# Designing a minibinder for a Spiruromorpha fibronectin type-III domain-containing protein

A leucine ringed by glutamates is the most distinctive residue at this site on a fibronectin type-III domain-containing protein from Spiruromorpha. It offers a hydrophobic foothold in acidic surroundings, and the binder facing it is a 92-residue helical miniprotein. All structures and outcomes here come from computation, with nothing measured in the lab.

Target sequence: MLRMVLSKTDIPFGVRINDAYLEEWTLLEFALMLGHRQCAKLLLQSGATINVELYPLERRLQQVQENVQLITEEIRFLRITNVQSEDKQIKYLERRLSQMKKMKTVLENAFVPGPPNNVEAVVSASDQLTVSWKDVHQHNVDLVVNFKVEWSLCDDFNSIEGSLLVDTVLRNYAVISELKRGLRYSVRVSAASIGGFGHPTLATPHSLLISSSL

Starting binder: STEEELDAAQALHLEELDIAEQILDGASDEVKDKVKTAREYVEGRESAAKLQELLYAVMDVKKKYPIGSAQREVLFLVMRVSTRAIKAAEAR

Folding the sequences together gives this model.
Amino acid sequence: MLRMVLSKTDIPFGVRINDAYLEEWTLLEFALMLGHRQCAKLLLQSGATINVELYPLERRLQQVQENVQLITEEIRFLRITNVQSEDKQIKYLERRLSQMKKMKTVLENAFVPGPPNNVEAVVSASDQLTVSWKDVHQHNVDLVVNFKVEWSLCDDFNSIEGSLLVDTVLRNYAVISELKRGLRYSVRVSAASIGGFGHPTLATPHSLLISSSL
Amino acid sequence: STEEELDAAQALHLEELDIAEQILDGASDEVKDKVKTAREYVEGRESAAKLQELLYAVMDVKKKYPIGSAQREVLFLVMRVSTRAIKAAEAR
């Protein structure tokens, strides 16, 4: 699995992931951004995570476009010198450029997931709600990588009391804590792909009273 | 403001060069010189023309190293910082 992902990305072995990556992308990010769906799925199932809220589609596109510009400029520079020893370097850079252009196309055509199904919330303690969901709309071209749980005092979510990100695909629930007693909360869940968050599903029941409990 | 934006861009560029210097353990003096020059040019808010000259000089050094070497990876970081600094200089 890892060797197969590396062979598709041209990432050198031994590059330090946190401090030395030039593109600043993890293996999961490379697999997602190149459209290597089966590799990305295996990485996600193995516990790899990505945060598309912190590093959204727009920022990823900007970085890919910068790399396209830089590699194009370097190829032009090497061709102007027309030195035979540089033909191998030009071929390498053309492969990297092709990868970056593929990433650009994949990201530009990325689809957001459908709304999660069977979103249910329960009062699970005197100041807590537990929200769960079962699956996401099955017509995904792009893998689900995150869920976002939002809660509000308004069932139309005109204002949002808080949110949390579930950045693992291995957990289909979240616990909302420190809620104010005596207030009614609505909860919704949305799913995200590399392309961003899709439409949320309002949890059932549509509002829950955090009881002052007598 | 434009001045506050330039200061923020400069800070980000210097952080990227800090990462490049950490990778350079054991690198040749030639590669270290390009990182140092890039830092001096970013700190000095050099013109787009000087930064473009640096970009080409970095490419000329980079082509000397094997594909996949740490030196090529560091020099790609310097190219990226230089290109971002050119854009910042043109916005000034």

That leucine is the target's Leu70, on a helix that also carries Glu66, Glu73, Glu74 and Phe77. A target loop with Leu22, Glu23 and Glu24 lies to one side, and a helix with Gln89 and Tyr92 to the other. The binder initially engages through helices 3 and 4 and the loop between them. Each mutant is built on, and compared with, the best design so far, the incumbent.

## The central helix and its flanks

The first mutant changes methionine 59 to glycine, phenylalanine 76 to histidine and threonine 83 to isoleucine, and it ranks far worse. In the starting binder, Met59 on helix 3 lies across the target's Glu73, Glu74 and Phe77, while Phe76 and Thr83 on helix 4 rest on Leu70. The mutant has no reliable docked arrangement. Glycine removes a side chain and weakens helices, and histidine is more polar than phenylalanine, so lost hydrophobic packing is a plausible cause.

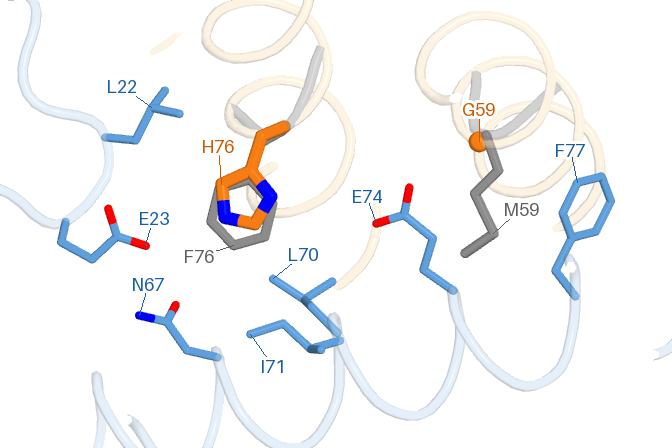
Phenylalanine 76 to histidine and methionine 59 to glycine, overlaid on the earlier pose near Leu70, Glu74 and Phe77, with old side chains gray, new ones orange and target residues blue. Dashes in these pictures mark polar contacts in a single prediction; the discussion ignores those that don't recur across predictions.

With glutamate 73 to serine and phenylalanine 76 to methionine, the binder is predicted to bind worse. Its Glu73 had touched the target's Leu22 and its Phe76 had touched Leu70, but now the placement is uncertain. Flexible methionine may be a poor stand-in for a rigid ring, though the serine could equally be responsible.

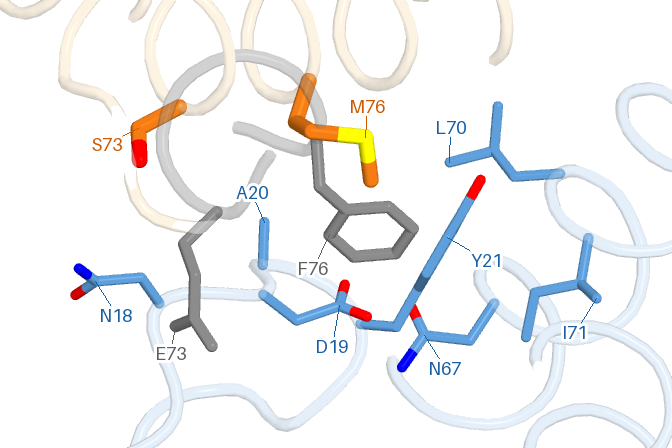
Phenylalanine 76 to methionine and glutamate 73 to serine, with target Tyr21, Asn67 and Leu70.

Threonine 83 to lysine, on its own, ranks better. Lysine keeps the contact with Leu70 and adds a salt bridge to the target's Glu73, which suits a hydrocarbon stem ending in a positive charge. The binder also shifts: its Phe76 reaches Ala20 and Tyr21, its Arg84 hydrogen bonds to Gln63, and its own Glu73 leaves Leu22. The gain may owe something to both the bridge and the shift. Lys83 is carried forward.

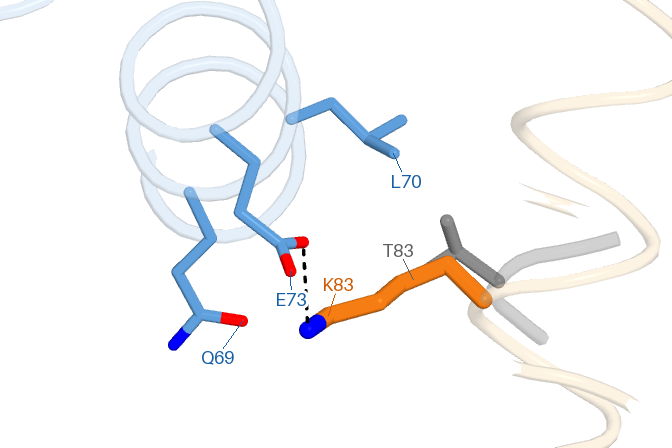
Threonine 83 to lysine, beside target Gln69, Leu70 and Glu73.

Next come isoleucine 67 to proline, arginine 72 to histidine and glutamate 73 to lysine, and the modelled interface improves. In the binder's loop, Pro67 packs against Gln89 and Tyr92 as isoleucine did. On helix 4, His72 keeps arginine's hydrogen bond to Gln89 and adds packing on Tyr92. Position 73, previously against Asn18, now forms a salt bridge with the target's Glu23.

The pose moves again, so that the binder's Phe76 trades Ala20 and Tyr21 for Asn67 and Ile71, Tyr65 gains a backbone hydrogen bond with Gln89, and Arg84 lets go of Gln63. Reversing a charge beside an acidic loop makes chemical sense, but its share of the gain is not isolated. All three substitutions join the incumbent.

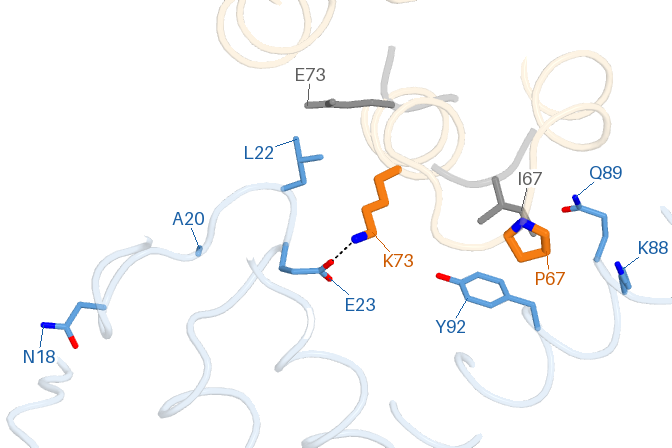
Glutamate 73 to lysine and isoleucine 67 to proline, with target Glu23, Gln89 and Tyr92.

Combining tyrosine 56 to tryptophan, proline 66 to serine and lysine 83 to asparagine leaves the ranking essentially unchanged. Either aromatic at binder position 56 packs on Phe77, and serine gives up only a glancing contact with Gln89. Asn83 stays on Leu70 and exchanges the salt bridge for a hydrogen bond to Gln69, while the binder's Gln52 loses its bond to the target's Glu73. The bridge from position 83 therefore looks replaceable, at least in this combination. The incumbent stays.

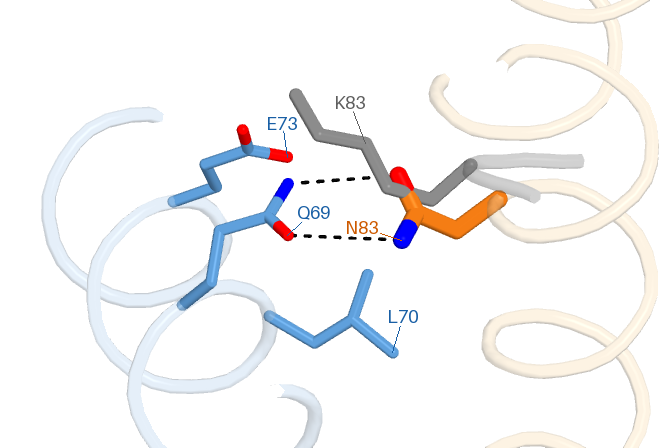
Lysine 83 to asparagine, near target Gln69, Leu70 and Glu73.

The modelled interface deteriorates sharply with histidine 72 to lysine and phenylalanine 76 to tyrosine. The binder's His72 had engaged Gln89 and Tyr92, and Phe76 had nestled against Asn67, Leu70 and Ile71. No dependable pose remains. Tyrosine's hydroxyl may be hard to accommodate in that largely hydrophobic spot, and lysine lacks a ring to lay against Tyr92, so either could be at fault.

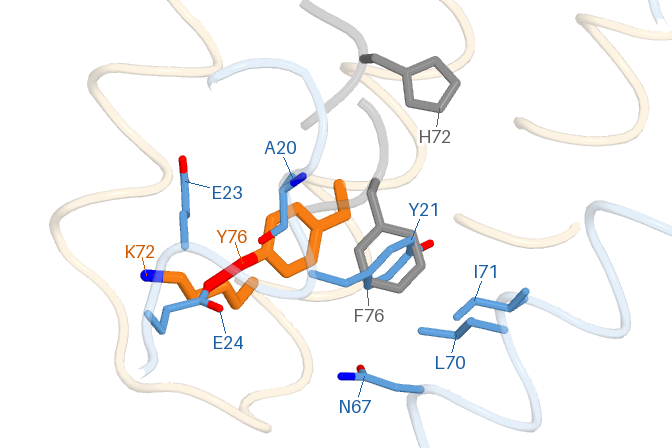
Phenylalanine 76 to tyrosine and histidine 72 to lysine, with target Asn67, Leu70 and Ile71.

## Helix 1 and the interface loops

Glutamate 16 to arginine together with glutamine 22 to tyrosine is predicted to bind better. Neither of these helix 1 positions had a steady target contact, and Tyr22 still has none. Arg16, however, packs on Ala20 and hydrogen bonds to the backbone of Glu23. Elsewhere, the binder's His13 bonds to Glu24, Leu55 meets Leu70 and Leu77 meets Leu22. Arginine is the likelier contributor, since it also removes a negative charge that began close to the target's Glu24, but it is never tested alone. Both substitutions are kept.

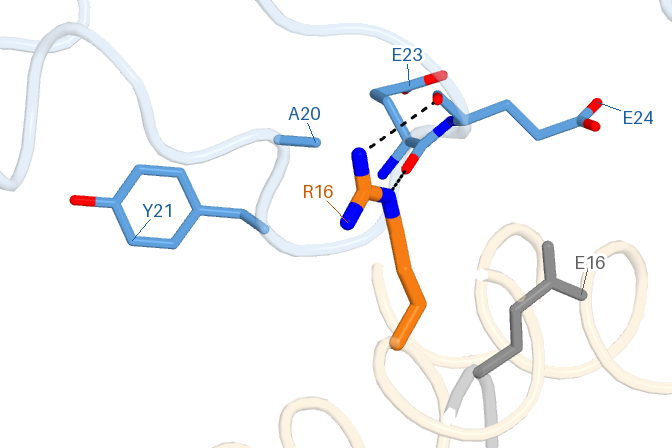
Glutamate 16 to arginine, with the old binder overlaid on the new pose beside target Ala20, Glu23 and Glu24.

A mutant carrying methionine 59 to tyrosine, lysine 63 to tyrosine and proline 67 to glutamine ranks much worse. In the incumbent, Met59 covers Glu73, Glu74 and Phe77, Lys63 touches Leu78 and makes a backbone hydrogen bond with Gln89, and Pro67 sits against Lys88, Gln89 and Tyr92. The mutant cannot be placed with confidence. Bulky rings on helix 3 may crowd the target, and losing proline may loosen the binder's loop.

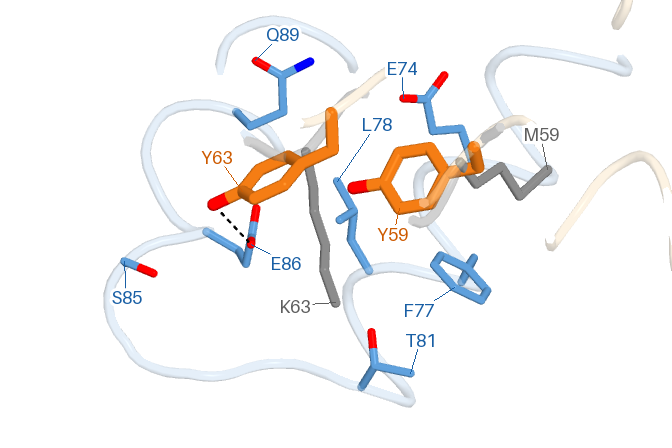
Methionine 59 to tyrosine and lysine 63 to tyrosine, near target Phe77, Leu78 and Gln89.

Isoleucine 23 to leucine ranks about level with the incumbent. On helix 1, isoleucine only grazes the target's Tyr21 and Leu22, whereas leucine packs against them. Closer contact at this edge apparently adds little, and the substitution is not retained.

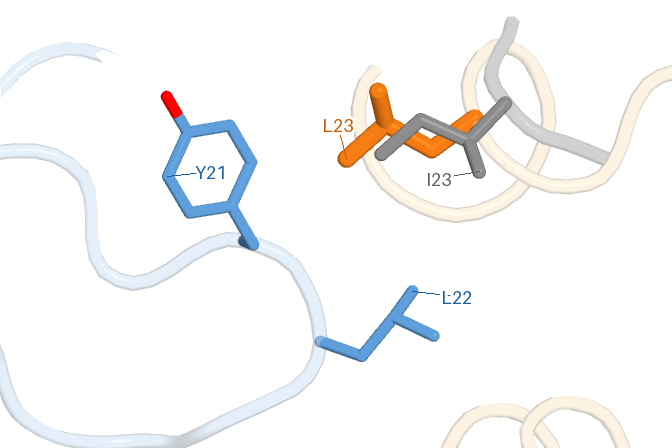
Isoleucine 23 to leucine, facing target Tyr21 and Leu22.

After leucine 12 to phenylalanine, tyrosine 65 to glutamine and lysine 73 to isoleucine, the binder is predicted to bind far worse. Its Leu12 had merely brushed Tyr55, Tyr65 had the backbone hydrogen bond with Gln89, and Lys73 lay along Leu22 while pairing with Glu23. With the pose now uncertain, the missing charge is a reasonable suspect, since isoleucine cannot form that salt bridge. The other substitutions may matter too.

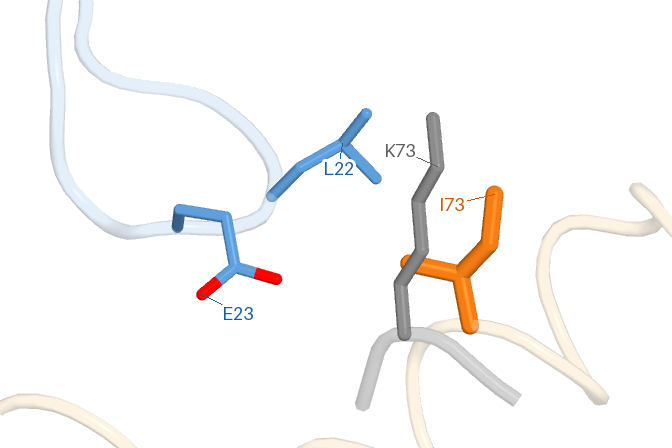
Lysine 73 to isoleucine, next to target Leu22 and Glu23.

Predicted binding hardly moves with isoleucine 19 to valine and isoleucine 23 to valine. Both binder isoleucines had only light contact with the target loop; now Val19 packs on Tyr21 and Val23 on Leu22. This edge seems tolerant of different aliphatic side chains, and the incumbent stands.

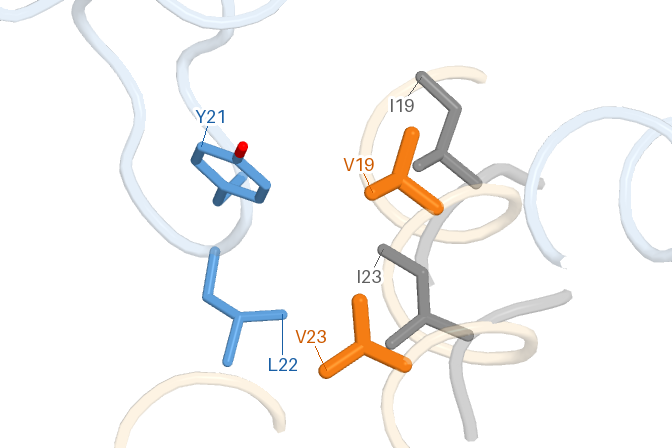
Isoleucine 19 to valine and isoleucine 23 to valine, with target Tyr21 and Leu22.

## The acidic surface and its rim

Lysine 63 to aspartate plus arginine 80 to phenylalanine ranks far worse. The binder's Arg80, on helix 4, had packed on Asn67 and Leu70 while forming salt bridges to Glu24 and Glu66, and Lys63 had contacted Leu78 and Gln89. The mutant finds no convincing pose. Phenylalanine cannot pair with glutamates, and aspartate brings negative charge toward an acidic surface, so both could contribute.

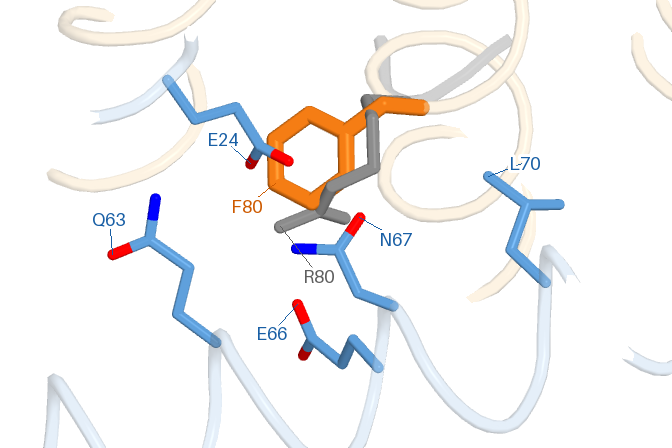
Arginine 80 to phenylalanine, overlaid on the earlier pose among target Glu24, Glu66 and Leu70.

With leucine 12 to methionine and proline 67 to phenylalanine, the modelled interface deteriorates markedly. Met12 loses leucine's faint touch on the target's Tyr55, and Phe67 keeps Tyr92 but gives up Lys88 and Gln89. On helix 1, His13 and Arg16 also lose their hold on Ala20, Glu23 and Glu24. The contacts do not show which substitution causes this wider loosening.

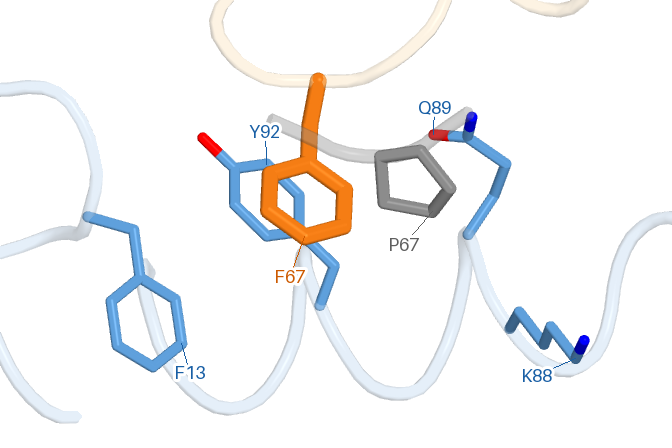
Proline 67 to phenylalanine, near target Lys88, Gln89 and Tyr92.

Changing arginine 16 to isoleucine, proline 66 to lysine and lysine 83 to histidine gives a design that ranks much worse. Ile16 packs on Tyr21 in place of arginine's contacts with Ala20 and Glu23, Lys66 has no steady partner, and His83 keeps Leu70 without the salt bridge.

The binder shifts, gaining contacts from Asp60 to Phe77, Phe76 to Glu23 and Arg80 to the Tyr21 backbone. It loses His13's bond to Glu24, Leu55's packing on Leu70 and Lys62's packing on Glu74. Since the Asn83 mutant held its rank without the bridge, that loss alone seems an insufficient explanation.

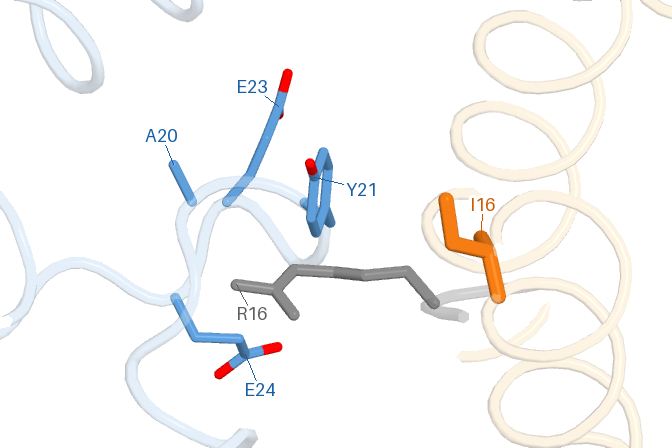
Arginine 16 to isoleucine, beside target Ala20, Tyr21 and Glu23.

The mutant with alanine 70 to methionine, leucine 77 to arginine and arginine 80 to leucine is predicted to bind far worse. On helix 4, Ala70 had skimmed the target's Leu22, Leu77 had packed on it, and Arg80 had linked Glu24 and Glu66. Docking becomes unreliable. The likely trouble is mismatched chemistry, with a charge placed against a leucine and a leucine placed between charges.

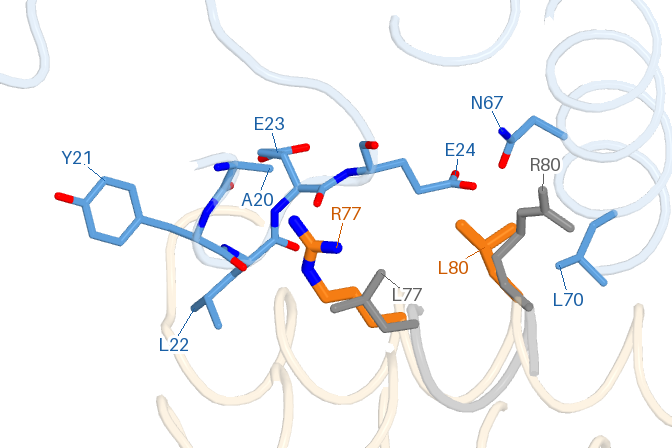
Arginine 80 to leucine and leucine 77 to arginine, overlaid on the earlier pose near target Leu22, Glu24 and Leu70.

Histidine 13 to tyrosine, lysine 73 to tyrosine and lysine 87 to tyrosine together rank far below the incumbent. The binder's His13 had bonded to Glu24, Lys73 had paired with Glu23, and Lys87 had lightly touched Glu66 and Gln69. No trustworthy pose emerges, perhaps because neutral, bulky rings complement these glutamates poorly.

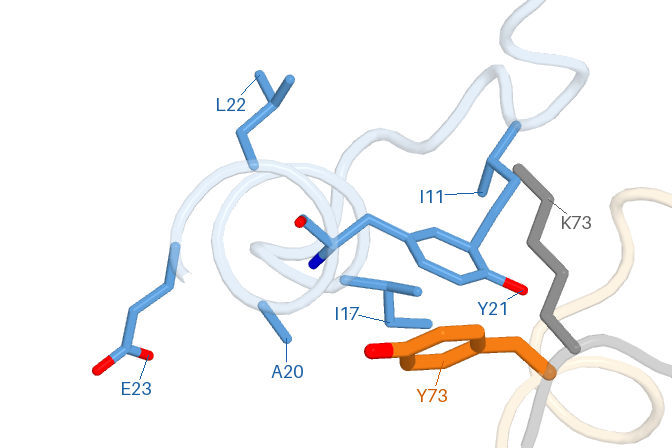
Lysine 73 to tyrosine, with target Tyr21, Leu22 and Glu23.

For histidine 13 to leucine, arginine 80 to phenylalanine and lysine 83 to isoleucine, the modelled interface deteriorates severely. The original binder residues made polar contacts with the target's Glu24, Glu66 and Glu73, which none of the replacements can reproduce. The binder's position is again unresolved, consistent with a cost for covering carboxylates with nonpolar groups.

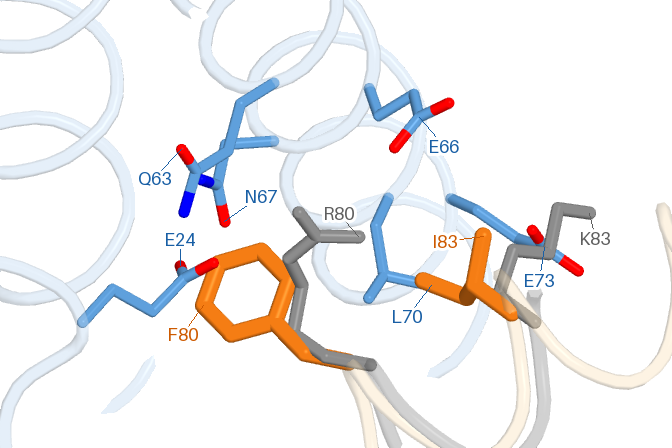
Arginine 80 to phenylalanine and lysine 83 to isoleucine, overlaid on the earlier pose by target Glu24, Glu66 and Glu73.

Lysine 62 to glutamine, with nothing else changed, is predicted to bind far worse. From helix 3, Lys62 had packed against the target's Glu74 and formed a salt bridge with it, and the mutant has no secure pose. Glutamine is fairly long and polar but neutral, which points to the positive charge as the important feature.

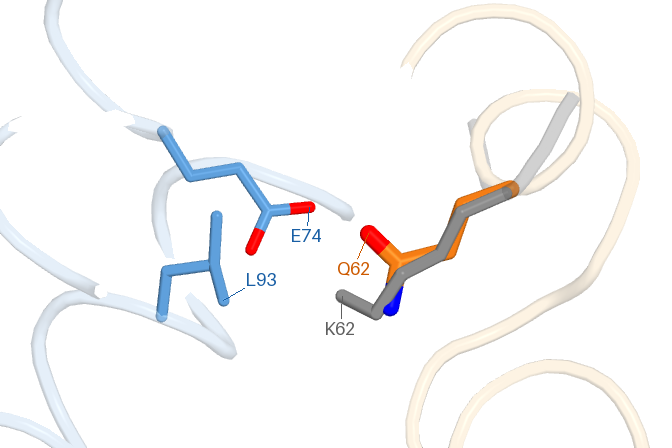
Lysine 62 to glutamine, overlaid on the earlier pose near target Glu74 and Leu93.

## The whole interface

The best design is the incumbent formed when Arg16 and Tyr22 joined Pro67, His72, Lys73 and Lys83. It ranks far better than the starting binder, and its interface is predicted with confidence.

Final binder: STEEELDAAQALHLERLDIAEYILDGASDEVKDKVKTAREYVEGRESAAKLQELLYAVMDVKKKYPPGSAQHKVLFLVMRVSKRAIKAAEAR

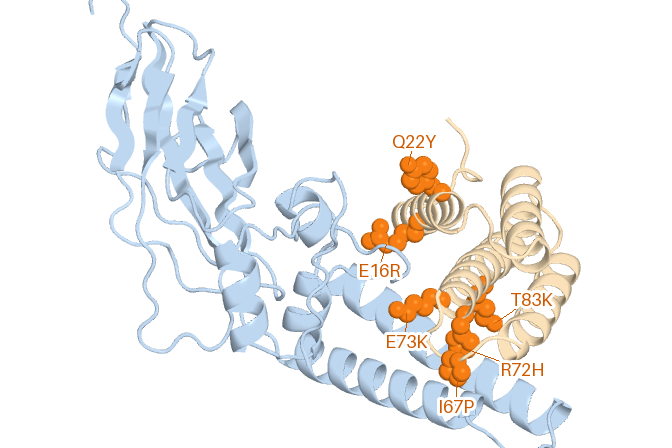
The final complex, with the target pale blue, the binder pale orange and side chains that differ from the start as orange spheres.

The predictions favor a hydrophobic center bordered by long, positively charged side chains. In the center, the binder's Leu55, Phe76 and Met79 cover the target's Leu70, Tyr56 and Met59 meet Phe77, and Leu77 meets Leu22. Around it, Lys62 pairs with Glu74, Lys73 with Glu23, Arg80 with Glu24 and Glu66, Lys83 with Glu73, and Arg84 with Glu66. The binder's His13 and Arg16 add hydrogen bonds to the acidic loop, while Pro67 and His72 fit against Gln89 and Tyr92.

The evidence is cleanest for lysine at binder position 62 and for lysine over threonine at 83, both tested singly. Positions 19 and 23 accept other aliphatic residues with no predicted gain. The predictions argue against neutralizing Lys62 and, less directly because those substitutions came in groups, against replacing Met59 or Phe76, putting hydrophobic or aromatic residues at 73 or 80, or adding negative charge toward this acidic surface.